Q: The target is a bacterial metallothionein, with this sequence: MPQCDQCGNDYANLMTIEKNGQRYGFDCFECAIEKMAPRCAVCSTRVIGHGMETDDAIYCCDHCARRAGADARA

The starting antibody Fv, numbered sequentially along each chain, is: VH: QVQLVESGAEVKKPGSSVKVSCKASGGLFNIPLVSWVRQAPGQGPEWMGGISVDLQKPKYAPKFQGRVTITADDFAGTVYMELSSLRSEDTAMYYCAKLGYLGDDLVLDVWGKGTTVTVSS VL: QSVLTQPPSVSAAPGQKVTISCSGSSSNIGAYPVSWYQQLPGTAPKLLIYDNNKRPSGIPDRFSGSKSGTSATLGITGLQTGDEADYYCGTEEENIRFTVVFGGGTKLTVL

This is the structural model for those sequences.
């Protein structure tokens, strides 16, 4: 029986998420978020929505991007 | 508390390559930025490059551009640094470190134990 | 050649105070906070001071920092033999995000 990549529970119907050519299986959205949600490069909060992505990092918001010197116009 | 552990010491000949790994306890998804820093005997640390783990996008210091390759394997929880065309001047201790903000300061707040790369005939 | 300039060595007796300077430019120390790292013999560097004058958890208050203009200073009071180490300053450089530039280091000897 396949196992959740976060909690290790056996579950026949894992949700599959593919990122960077790798597949991960989870038994729920909470496990997927806990394992894979990116963290803001500045404040380390989990980025569950779109966030703000630049050529060199992911940020939770414009404020954190500006603190790191990222151009908000990008 | 994240911990970083580099692979074991290496002895290499000039002109060859070395690939050092850095494993993060608890995986890489909790460490958005990883840096590689080296320290030649009797000298200060020197930032070589780093990687944004989520974007899989490396950045390199100009001195090492063209010779260094930094990659990450999110599933294995491991970052790699490969340095090619080795010279005796590349003999140094090599560290991986977590790069992040404390307050307004960008710091290397968690360092691996380091691994020695020795380049000699 | 290090971007930031530090004296190569300093020394003082146990119980005394020492300061270690770090000199930079308007594009680094003048624009960004300064951090300090302690490297005990045979070990990796460890963050000692960040944000010019703040201590991480576990660092005693006899370690202090300050910044003025393009220079920064690490202060150590009540010197102990266990403080013998190399000390490095670090900061950002305005040209490249997510990098740290370092001083060449200062060897502290406790006589």

A: All structures and binding outcomes here are computed predictions, and none has been measured.

Q: What happens in the first trial, heavy-chain F29Q + D104E + light-chain F98Y?

A: Predicted affinity decreases, so the starting design remains the incumbent. Originally, F29 in CDR-H1 rests against target Y24, K35 and M36, D104 in CDR-H3 forms a salt bridge with target R67, and F98 in CDR-L3 contacts target A41, D56, A57, Y59 and A68. The variant cannot be placed reliably on the target, and no single change can be blamed.

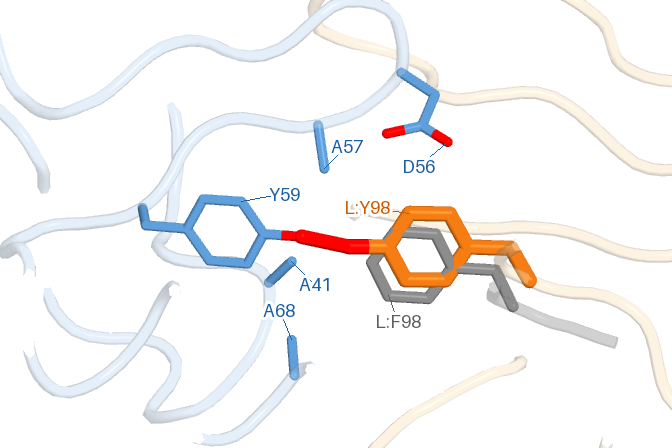
Light-chain F98Y near target A41, A57, Y59 and A68, with the old side chain gray, the new one orange and target residues blue. These views use one predicted model apiece and draw its polar contacts as dashes; the description keeps to bonds found in a majority of the models.

Q: What about heavy-chain S52Y, in CDR-H2?

A: The modelled interaction gets much stronger, and this becomes the incumbent. Serine only grazes target D56 and A57. Tyrosine lies against target A41, A57 and I58 and hydrogen-bonds to the backbone of R39 and I58. Its ring probably fills an empty nonpolar space while its hydroxyl reaches backbone partners.

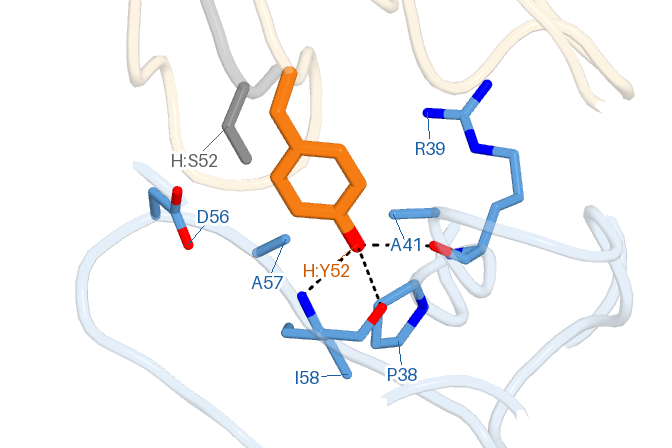
Heavy-chain S52Y beside target R39, A41, A57 and I58.

Q: And heavy-chain L33H, in CDR-H1?

A: Predicted affinity drops sharply, so leucine stays. Both side chains touch target A41, and the contacts do not explain the loss. A polar ring may be a poor substitute beside alanine's methyl group.

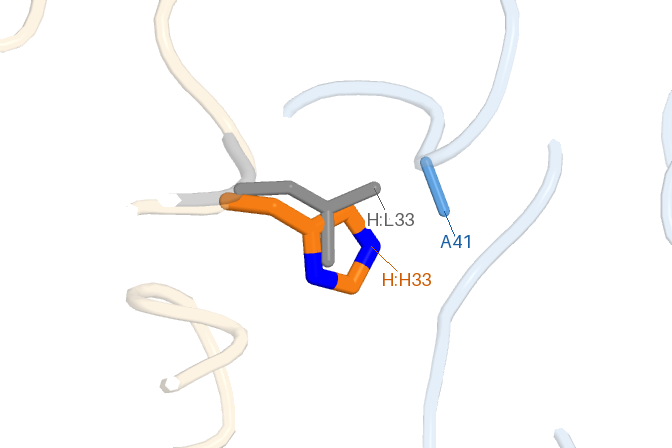
Heavy-chain L33H beside target A41.

Q: How does heavy-chain L33F fare?

A: The modelled interaction is much weaker, and the change is dropped. Phenylalanine fails to hold leucine's contact with target A41. Heavy-chain P32 also loses target R39, and heavy-chain K57 loses target D56. Being hydrophobic is apparently not enough, so shape probably matters too.

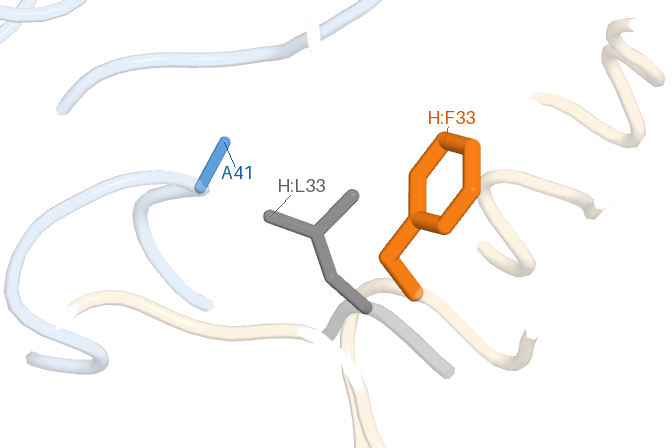
Heavy-chain L33F with target A41.

Q: What does heavy-chain Y52N do?

A: It lowers predicted affinity, so tyrosine is retained. Asparagine hydrogen-bonds to the backbone of target D56, but gives up tyrosine's backbone bonds and its packing against target A41, A57 and I58. A small amide seems unable to replace the ring's reach and surface.

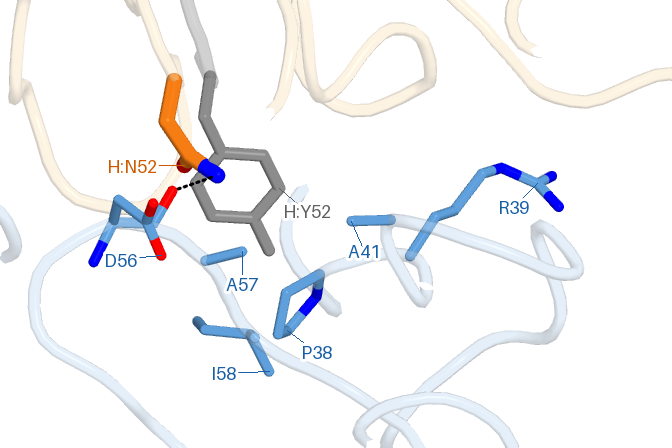
Heavy-chain Y52N among target R39, A41, D56, A57 and I58.

Q: What follows from light-chain R97E, in CDR-L3?

A: The modelled interaction weakens, and the incumbent stands. Arginine forms salt bridges with target D55 and D56, lies against A68 and A70, and hydrogen-bonds to the G69 backbone. Glutamate loses these and brings a negative charge close to target D56, which probably turns attraction into repulsion.

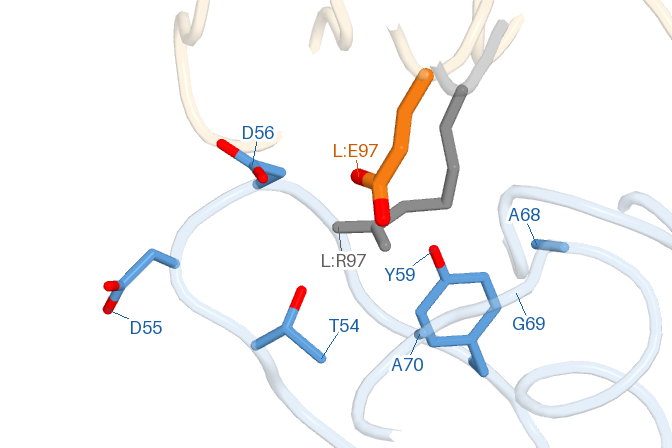
Light-chain R97E near target D55, D56, A68, G69 and A70.

Q: And heavy-chain L33D?

A: Predicted affinity decreases greatly, so L33 stays. Leucine touches target A41, whereas the aspartate variant yields no dependable binding arrangement to inspect. With histidine and phenylalanine also faring badly, this position seems to need leucine's combination of shape and nonpolar character, perhaps partly to support the antibody's own loops.

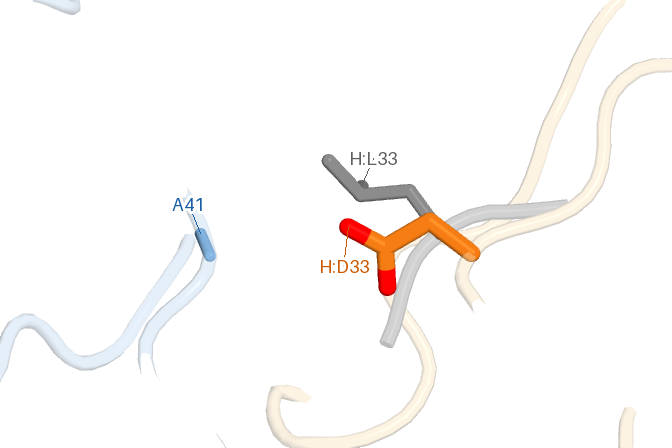
Heavy-chain L33D near target A41, with the variant overlaid on the earlier design's pose.

Q: What comes of heavy-chain D54W, in CDR-H2?

A: Predicted affinity increases, and W54 joins Y52 in the incumbent. Aspartate forms salt bridges with target K19 and R39, touches P38 and bonds to the R39 backbone. Tryptophan instead packs against target K19, P38 and I58, hydrogen-bonds to the M36 backbone, and uses its own backbone to bond to K19. Heavy-chain F29 also gains contact with target K19 and M36, though heavy-chain Y52 loses its bond to target I58. Burying a broad ring plausibly outweighs salt bridges that compete with water.

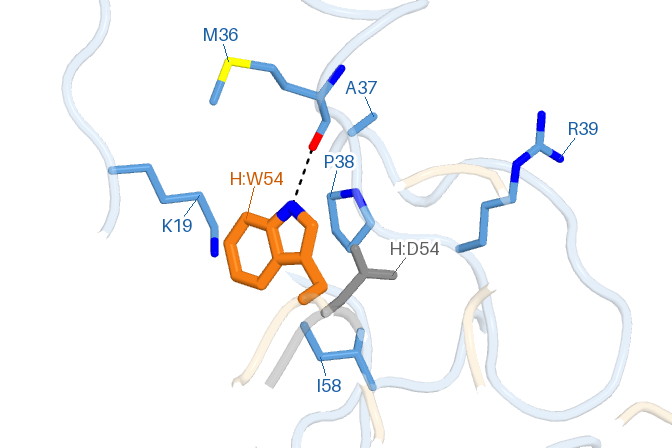
Heavy-chain D54W among target K19, M36, P38, R39 and I58.

Q: How about heavy-chain L55V + G103T + light-chain R97K?

A: The modelled interaction gets far weaker, and none is kept. In CDR-H2, leucine packs against target E53, A57 and I58, which the shorter valine only brushes. In CDR-H3, glycine's backbone bonds to target R67, while threonine makes no lasting contact. Light-chain K97 keeps target D56 and A68 but loses D55, G69 and A70. This trial cannot separate their effects.

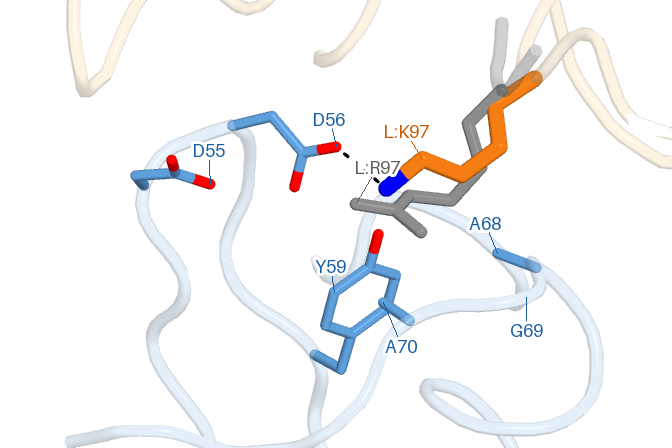
Light-chain R97K near target D55, D56, A68, G69 and A70.

Q: What is the result of heavy-chain Q56H, in CDR-H2?

A: Predicted affinity is about the same, so the incumbent keeps glutamine. Glutamine skims target N20, while histidine packs against it and hydrogen-bonds to it. The heavy-chain framework gains bonds to target Q22, but heavy-chain F29 loses target K35. These gains and losses may cancel.

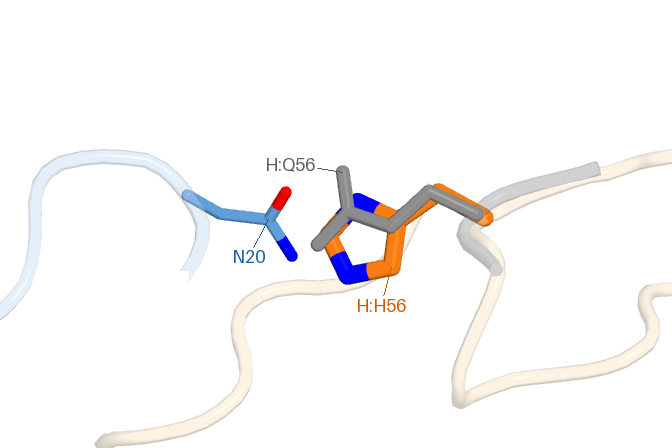
Heavy-chain Q56H beside target N20.

Q: And heavy-chain W54N?

A: The modelled interaction becomes much weaker, so tryptophan stays. Asparagine touches target P38 and bonds to the R39 backbone, but loses tryptophan's contacts with K19, M36 and I58. Heavy-chain D74 also loses its salt bridge to target K19. Both aspartate and asparagine trail tryptophan, suggesting that this site rewards a large packing surface.

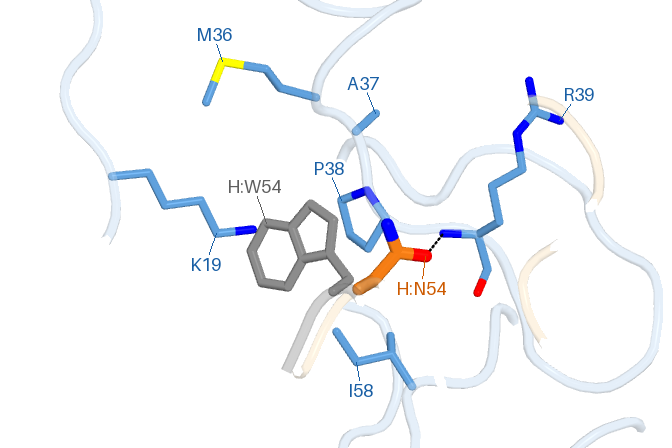
Heavy-chain W54N among target K19, M36, P38, R39 and I58.

Q: What does heavy-chain Y52N do with W54 present?

A: Predicted affinity falls steeply, and Y52 remains. Tyrosine bonds to the target R39 backbone and covers A41, A57 and I58, while asparagine hardly reaches target D56, A57 and I58. Heavy-chain N30 also loses its hydrogen bond to target R39. The neighbouring tryptophan apparently cannot stand in for tyrosine.

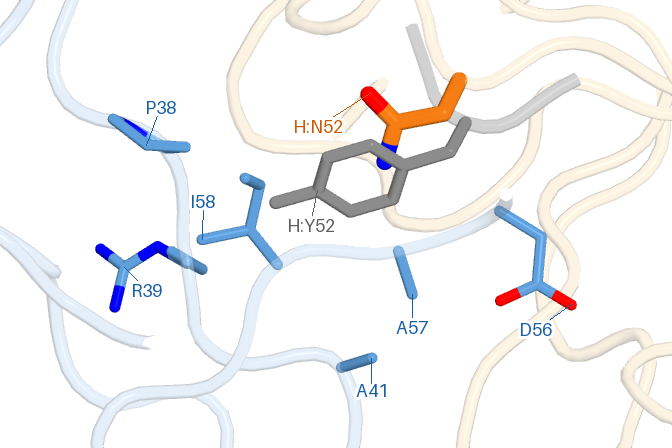
Heavy-chain Y52N near target R39, A41, D56, A57 and I58.

Q: What about heavy-chain F29L + Y52M + light-chain F98I?

A: The modelled interaction weakens greatly, leaving the incumbent in place. Heavy-chain L29 keeps target M36 but loses K19 and K35. Heavy-chain M52 keeps target A57 and I58 but loses A41 and the R39 backbone bond. Light-chain I98 touches target D56 in place of A41, A57, Y59 and A68. Each flat ring may cover more surface than its replacement, though their individual shares are unknown.

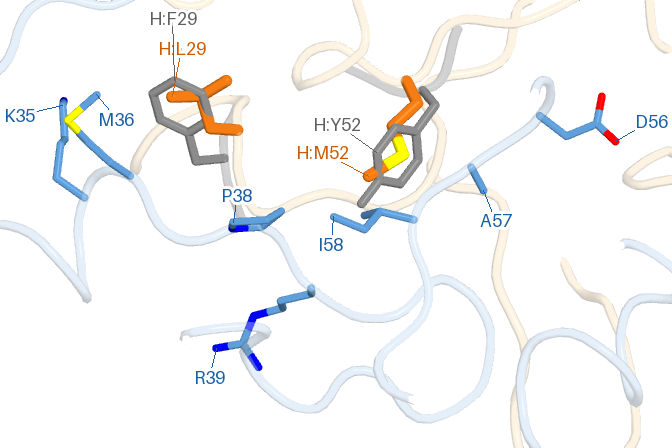
Heavy-chain Y52M and F29L near target K35, M36, R39, A57 and I58.

Q: How does light-chain R97K fare alone?

A: Predicted affinity is essentially unchanged, and arginine is retained. Lysine keeps the salt bridge to target D56 while losing D55, A68, G69 and A70. Given the glutamate result, positive charge near target D56 seems to be what counts most. The earlier loss with heavy-chain L55V + G103T therefore probably comes from one or both of those changes, or from the combination.

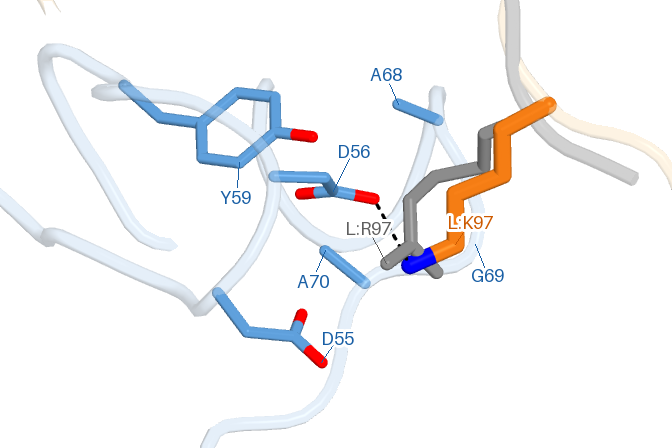
Light-chain R97K beside target D55, D56, A68, G69 and A70.

Q: And heavy-chain P32A + Q56R + light-chain T99S?

A: The modelled interaction gets stronger, and all three enter the incumbent. In CDR-H1, proline packs against target R39, whereas alanine only skims R39, C40 and A41. Heavy-chain R56 rests against target N20, which glutamine grazes. In CDR-L3, neither threonine nor serine holds a target contact. These small differences do not clearly explain the gain, and no one change can take the credit.

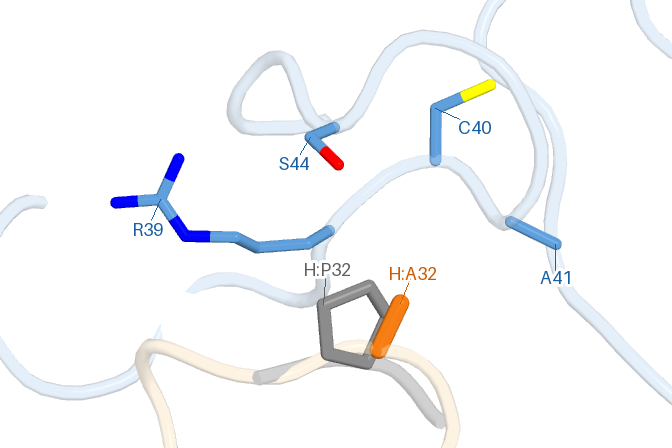
Heavy-chain P32A near target R39, C40 and A41.

Q: Which design is best overall?

A: The one with heavy-chain P32A + S52Y + D54W + Q56R + light-chain T99S. Its predicted affinity is far higher than the starting design's, and its interface is modelled with confidence. Its sequence is: VH: QVQLVESGAEVKKPGSSVKVSCKASGGLFNIALVSWVRQAPGQGPEWMGGIYVWLRKPKYAPKFQGRVTITADDFAGTVYMELSSLRSEDTAMYYCAKLGYLGDDLVLDVWGKGTTVTVSS VL: QSVLTQPPSVSAAPGQKVTISCSGSSSNIGAYPVSWYQQLPGTAPKLLIYDNNKRPSGIPDRFSGSKSGTSATLGITGLQTGDEADYYCGTEEENIRFSVVFGGGTKLTVL

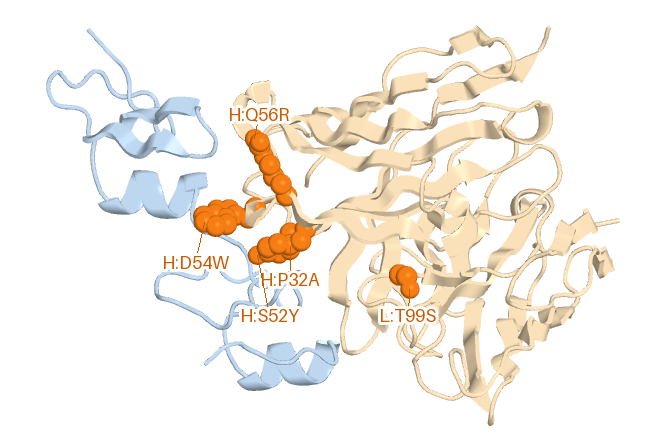
The whole final complex, with the target pale blue, the binder pale orange and side chains that differ from the start as orange spheres.

Q: What does this target want from a binder?

A: The predictions favor large aromatics in CDR-H2: heavy-chain Y52 over target A41, A57 and I58, bonding to the R39 backbone, and W54 against target K19, P38 and I58. They also favor leucine at heavy-chain 33 and a positive side chain at light-chain 97, facing target D56. Heavy-chain 56 appears more tolerant.

Heavy-chain F29 and L55 and light-chain F98 supply further packing, and heavy-chain G103 and D104 hold target R67. Keeping them is the cautious choice, although they are changed only in combinations.

The predictions disfavor small polar residues at heavy-chain 52 and 54, histidine, phenylalanine or aspartate at heavy-chain 33, and a negative charge at light-chain 97.